# Redesigning a nanobody against 5-carboxymethyl-2-hydroxymuconate isomerase

The target is 5-carboxymethyl-2-hydroxymuconate isomerase from Budvicia aquatica.

Target sequence: MPHIHISFTPNLPAQDNLETFALNLHHAISPVVASGVENFKSYILPLNRIVFGSNDKEKALLRIDIRMYAGRSDEVKQQVAEIIINEAKKLFTDASCTTPTEISVEVRDIEKENSHSALIND

Starting nanobody, numbered sequentially along the chain: EVQLVESGGGLVQPGGSLRLSCAASGGTFSEGWMGWFRQAPGKEREFVAAIILKTGYTAYADSVKGRFTISADNSKNTAYLQMNSLKPEDTAVYYCAKESKSGDVDWGQGTLVTVSS

Structure prediction before any mutation:
Amino acid sequence: MPHIHISFTPNLPAQDNLETFALNLHHAISPVVASGVENFKSYILPLNRIVFGSNDKEKALLRIDIRMYAGRSDEVKQQVAEIIINEAKKLFTDASCTTPTEISVEVRDIEKENSHSALIND
Amino acid sequence: EVQLVESGGGLVQPGGSLRLSCAASGGTFSEGWMGWFRQAPGKEREFVAAIILKTGYTAYADSVKGRFTISADNSKNTAYLQMNSLKPEDTAVYYCAKESKSGDVDWGQGTLVTVSS
Repeated sequence: MPHIHISFTPNLPAQDNLETFALNLHHAISPVVASGVENFKSYILPLNRIVFGSNDKEKALLRIDIRMYAGRSDEVKQQVAEIIINEAKKLFTDASCTTPTEISVEVRDIEKENSHSALIND
Repeated sequence: EVQLVESGGGLVQPGGSLRLSCAASGGTFSEGWMGWFRQAPGKEREFVAAIILKTGYTAYADSVKGRFTISADNSKNTAYLQMNSLKPEDTAVYYCAKESKSGDVDWGQGTLVTVSS
């Protein structure tokens, strides 16, 4: 059950495209991790305030955290991180996207026995 | 559940070509993705290529881009992996995989590809 948290700063260019970006991630990652697309959830999280280091530079941040059931190798996790970085770069190919932007990605495990869910009105 | 039968594996020289086939039965072929994974001795199973059956959208591992081509023939419920410019590093058991409607993944038994002089 992959969970993707997409956190971004208010000054992020192309933020109107983040839902399409998330859908593209679902399709691109699904076969690589051998999990069906319907198992993916993405959470788009606007950030109100942010502090970078010494807070003397203005830049945008796009942070992607993906959590998947444990058992996948470091190699698979590296492939997932590369997919996320490459898809995220596509958001900023327009020449009007001039704001310095940091893309940050982390891949983490979920312990399956600690993950529970239910469906309501299914 | 979908049953998957791979074929087309074998021994080939470096620089050679092979075409793998995966025939699917016992389910709805036209939905989800279908793809290929491989497992070399002493290594973990890794993604090779996939195709979204409705749209024809394809994805490839970086290590095979430009050399391998995945395709599907919905009328035959079959996916194909055309492997060109084969290298010794491509030696592995190749597994067909198909996304089921429930979000699980069905696997074939595997077919051995050996790239050696």

All structures and binding effects described here are computed, and none has been measured.

## The CDRs and the target's 30–39 stretch

The first design changes W to H at position 33 and E to Q at position 99, and its predicted affinity is lower. In the starting nanobody, W33 of CDR1 hydrogen-bonds to target S30 and lies against S30, P31 and A34. E99 of CDR3 rests on target G36 and hydrogen-bonds to the V37 backbone. The mutant cannot be placed reliably, perhaps because histidine covers less surface and glutamine accepts hydrogen bonds less strongly than a carboxylate.

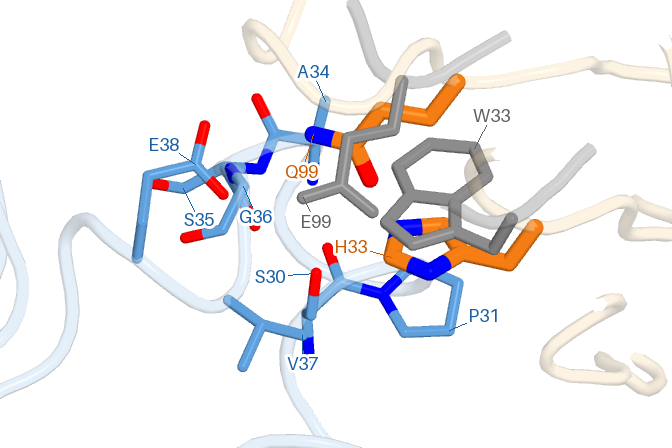
W to H at position 33 and E to Q at position 99 near target S30, P31, A34 and V37, with old side chains gray, new ones orange and target residues blue. These views use one predicted model apiece and draw its polar contacts as dashes; the text counts only contacts that most of the models share.

Returning to the start, E to H at position 99 with G to Y at position 103 is predicted to weaken binding. The backbone of binder G103 hydrogen-bonds to the target's G36 backbone and to N39, and such a close approach may leave little room for a ring. No dependable binding mode emerges, and either mutation could be responsible.

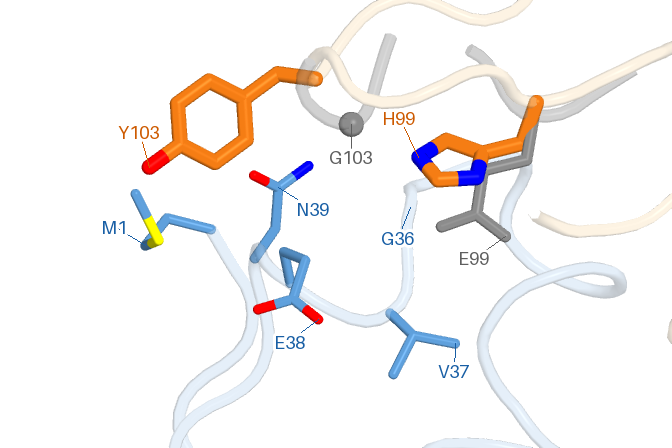
G to Y at position 103 and E to H at position 99, overlaid on the earlier pose near target G36 to N39.

F to S at position 29 (CDR1) with T to K at position 58 (CDR2) is computed to be favorable. Neither position touches the target consistently before or after, so the contacts do not explain the gain. Both mutations carry forward in the best design so far.

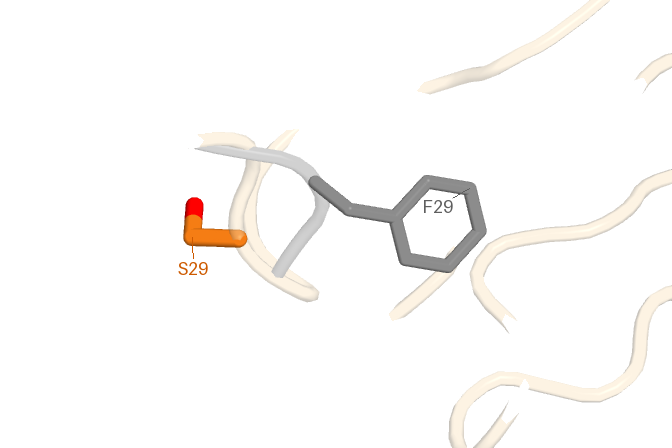
F to S at position 29, with no target residue close enough to draw.

Combining E to W at position 99 with G to T at position 103 makes predicted affinity much lower. Glutamate had lain against target G36 and V37, and the model now finds no convincing placement. An indole cannot accept a hydrogen bond as a carboxylate does, and branched threonine may restrict a backbone that glycine leaves flexible.

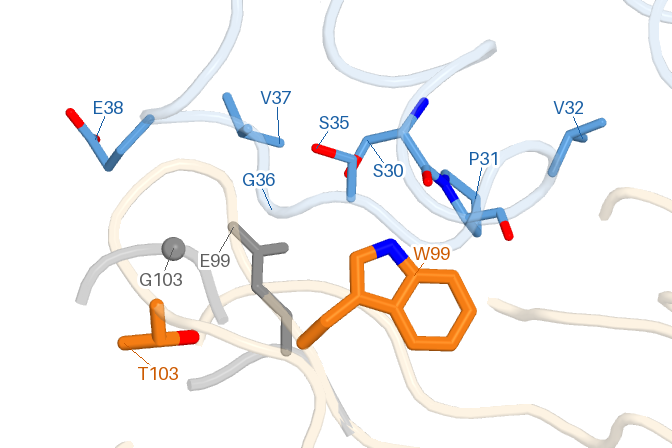
E to W at position 99 and G to T at position 103, overlaid on the earlier pose near target S35 to E38.

W to L at position 33 plus G to L at position 103 is predicted to be very harmful. Leucine keeps position 33 hydrophobic but has no group to hydrogen-bond with target S30, while at 103 it adds bulk where the two backbones meet. With the complex left uncertain, these remain possible explanations only.

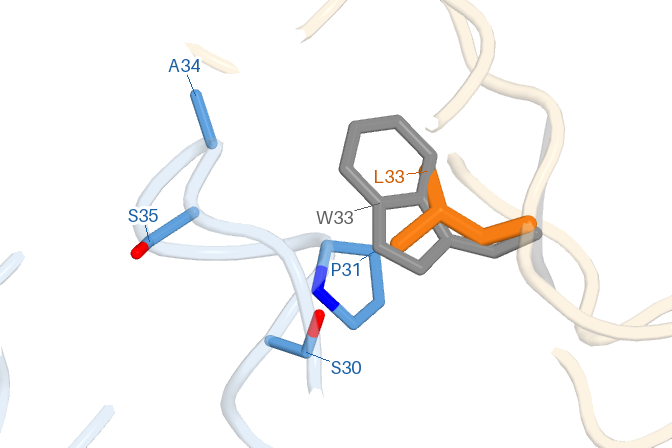
W to L at position 33, overlaid on the earlier pose beside target S30, P31 and A34.

The design with W to D at position 33 and S to D at position 102 underperforms badly in silico. Binder S102 has no lasting contact to lose, so suspicion falls mainly on position 33, where a short, charged aspartate is a poor cover for target P31 and A34. The nanobody's orientation is again unresolved.

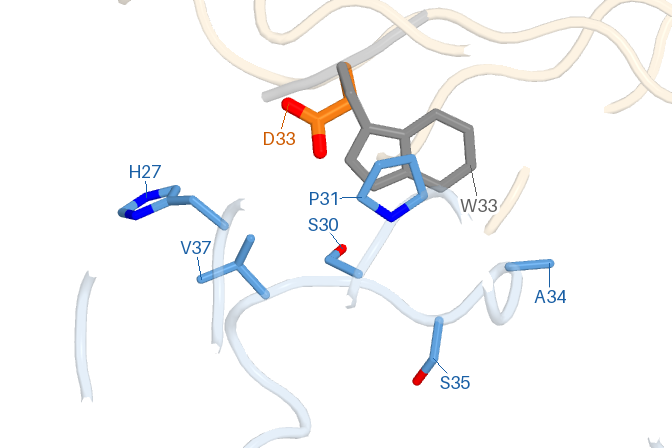
W to D at position 33, overlaid on the earlier pose near target S30, P31 and A34.

## Around target P31 and the adjoining loop

I to L at position 52 with V to L at position 105 is computed to be strongly unfavorable. I52 of CDR2 sits on target P31, and V105 of CDR3 on the loop residues A34 and S35. Both swaps keep the hydrophobic character, yet no reliable complex results, which suggests that shape matters at one or both sites.

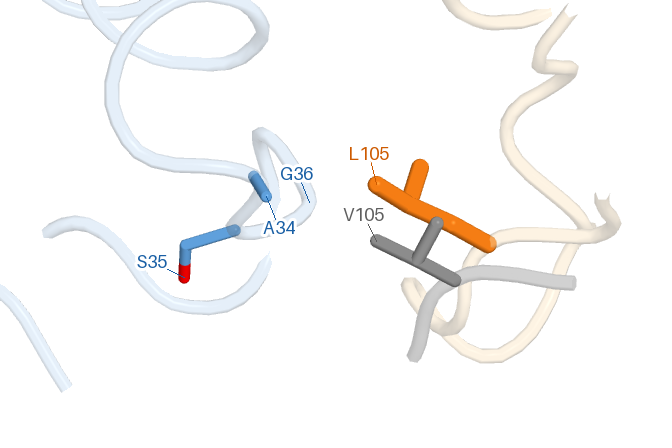
V to L at position 105 beside target A34, S35 and G36.

Predicted affinity is far lower with Y to T at position 57 and E to V at position 99. Binder Y57 only grazes target A28, so the likelier cost is at 99, where valine cannot keep the hydrogen bond to the V37 backbone. The mutant's placement is too doubtful to confirm this.

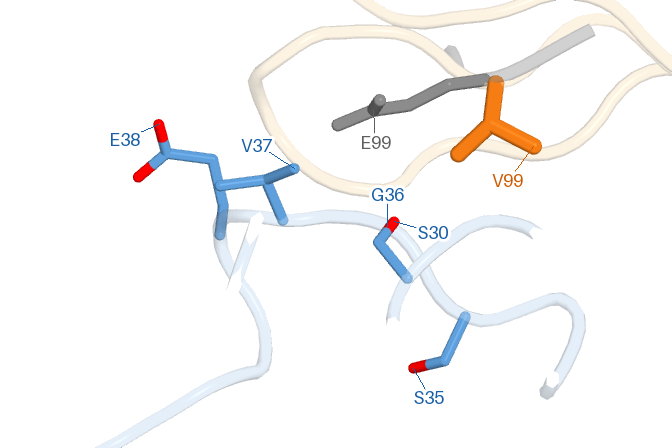
E to V at position 99, overlaid on the earlier pose near target G36, V37 and E38.

Trimming CDR2 with I to A at position 52 and A to G at position 59 is predicted to weaken binding. Isoleucine had covered target P31, and A59 had just brushed V32. Less nonpolar surface against this helix may be why the model no longer settles on an arrangement.

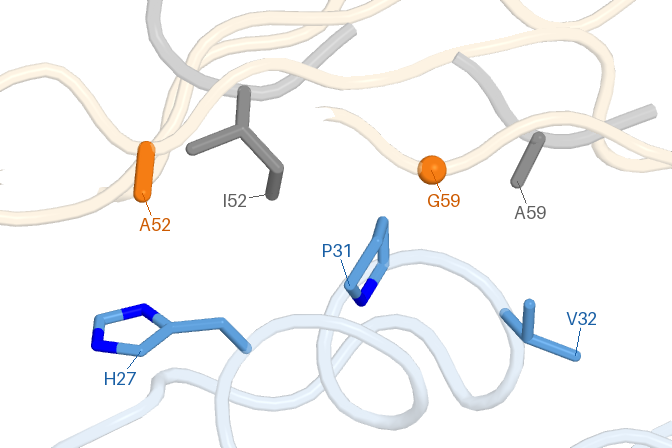
I to A at position 52 and A to G at position 59 near target H27, P31 and V32.

A to S at position 59 together with E to Y at position 99 also underperforms in silico, leaving the binding mode unclear. Serine alters only the marginal contact with target V32. Tyrosine can hydrogen-bond, but its hydroxyl sits beyond a rigid ring and probably cannot stand in for the carboxylate at V37.

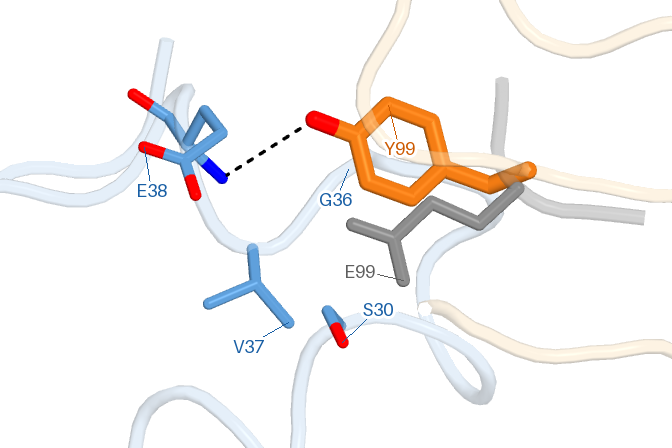
E to Y at position 99 near target S30, G36, V37 and E38.

## The helix at target H27 and the CDR3 contacts

Mutating the nanobody from S to R at position 30 and from I to Y at position 52 makes predicted affinity much higher. Where isoleucine met only target P31, tyrosine lies against both P31 and H27 and hydrogen-bonds to the H27 backbone. Binder Y57 now rests on H27 too.

Binder position 30 stays clear of the target as either residue, so the longer reach and hydroxyl of Y52 are the likely source of the gain, although the mutations are not tested apart. Both join the best design so far.

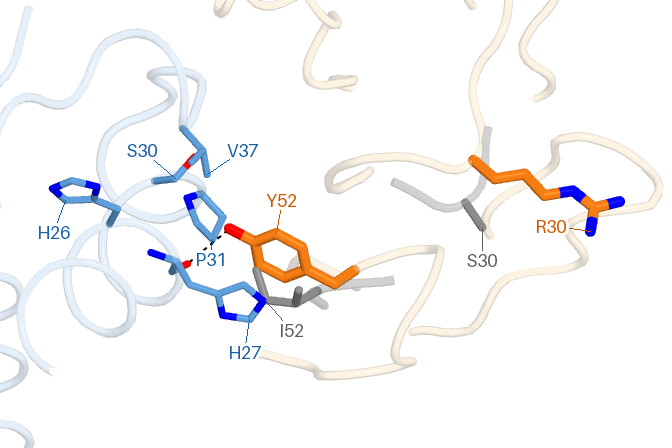
I to Y at position 52 and S to R at position 30, with target H26, H27, S30 and P31.

From that design, Y to S at position 52 with E to K at position 99 is predicted to weaken binding sharply, and no trustworthy placement remains. Serine keeps a hydroxyl but lacks the ring that spans target H27 and P31. Lysine puts a hydrogen-bond donor where the V37 backbone appears to need an acceptor.

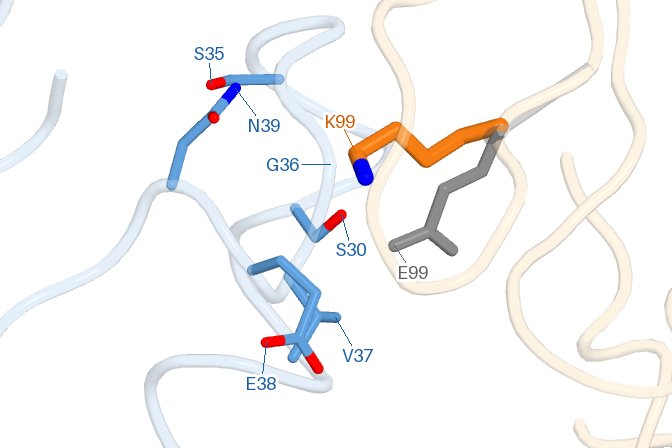
E to K at position 99, overlaid on the earlier pose near target G36 to N39.

Y to D at position 57 and E to R at position 99 are together computed to be highly unfavorable. Aspartate removes the ring lying on target H27, and arginine, like lysine, reverses the charge beside V37. Either could explain why the model cannot position this nanobody.

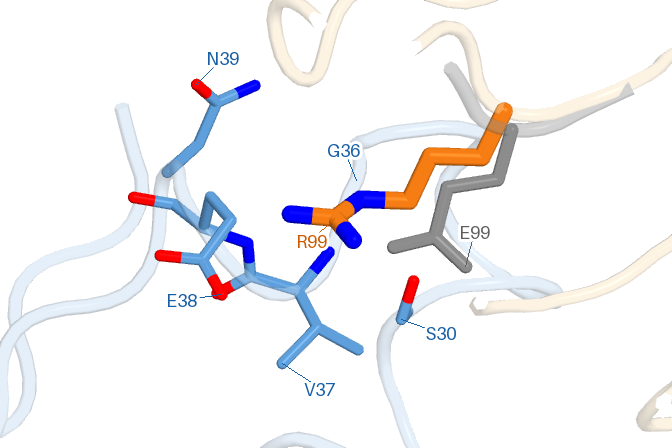
E to R at position 99, overlaid on the earlier pose near target G36, V37 and E38.

E to T at position 31 (CDR1) with S to R at position 100 (CDR3) outperforms the best design so far in silico, and both mutations are kept. Neither position holds a stable target contact, before or after. Elsewhere, binder V105 loses touch with target A34, and framework E46 comes near the like-charged target E75. Neither shift looks helpful, so the contacts leave this gain unexplained.

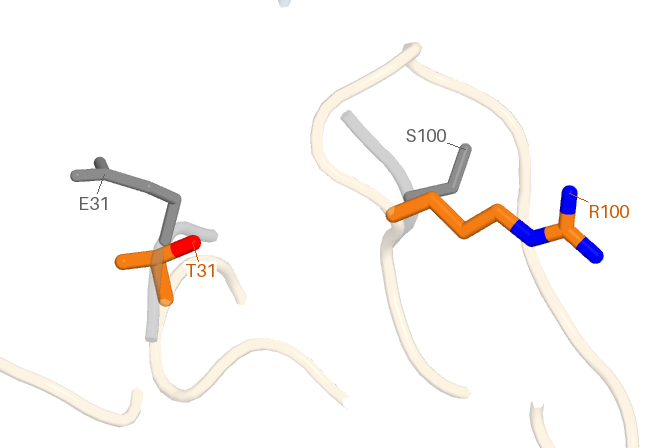
E to T at position 31 and S to R at position 100, with no target residue near enough to show.

Y to G at position 52 with Y to R at position 57 is predicted to be harmful. The nanobody still finds a place on the target, but neither new residue engages it steadily. The tyrosines' contacts with H27 and P31 vanish, including the backbone hydrogen bond. Binder V105 regains target A34, apparently too little to compensate.

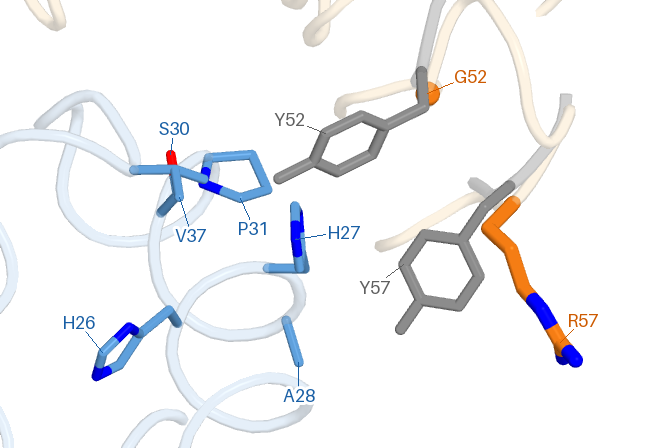
Y to G at position 52 and Y to R at position 57 near target H27, A28 and P31.

A to K at position 50 plus G to V at position 103 gives much lower predicted affinity and no credible complex. The small A50 of CDR2 fits against target P31, an awkward place for a long, charged lysine. Valine may also crowd the backbone hydrogen bonds to target G36 and N39.

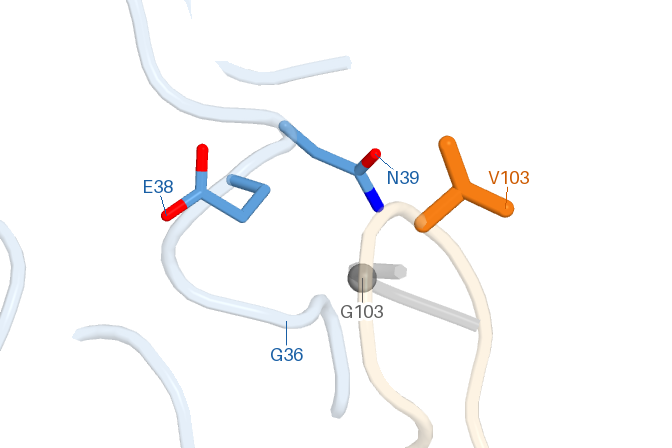
G to V at position 103, overlaid on the earlier pose near target G36, E38 and N39.

## What the target wants from a binder

The best design overall carries F to S at position 29, S to R at 30, E to T at 31, I to Y at 52, T to K at 58 and S to R at 100. Its predicted affinity is much higher than the starting nanobody's, though the modelled interface is only moderately certain.

Final sequence: EVQLVESGGGLVQPGGSLRLSCAASGGTSRTGWMGWFRQAPGKEREFVAAIYLKTGYKAYADSVKGRFTISADNSKNTAYLQMNSLKPEDTAVYYCAKERKSGDVDWGQGTLVTVSS

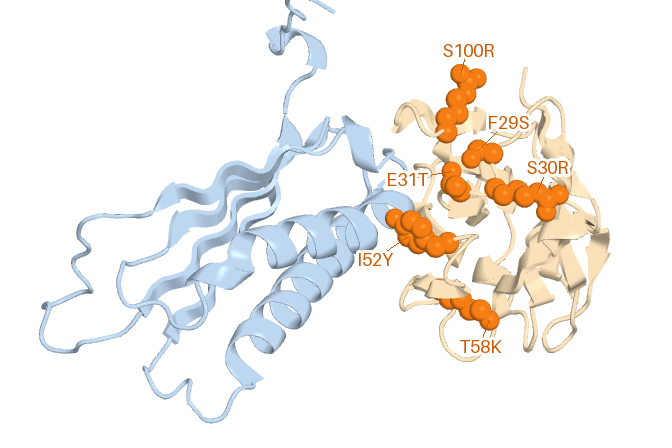
The final complex, with the target pale blue, the binder pale orange and side chains that differ from the start as orange spheres.

The predictions favor aromatic cover for the target helix from H27 to V32. That means binder W33 and Y52, each combining a ring with a hydrogen bond, plus Y57 on H27 and a small A50 against P31. In CDR3 they favor glutamate at 99 for the V37 backbone, glycine at 103 for a close approach to G36 and N39, and a compact valine at 105 against S35.

The framework contributes untested contacts: F37 and W107 on target A34, F47 on P31, V32 and Q79, and a backbone hydrogen bond from Y60 to Q79. Binder E46 and D62 remain near the like-charged target E75 and E82.

The predictions argue against replacing W33, E99 or G103, shrinking the tyrosines, or putting a long, charged side chain at 50. Because every design changes two positions, these preferences are inferred from recurring patterns and contacts, most firmly for 33, 99 and 103.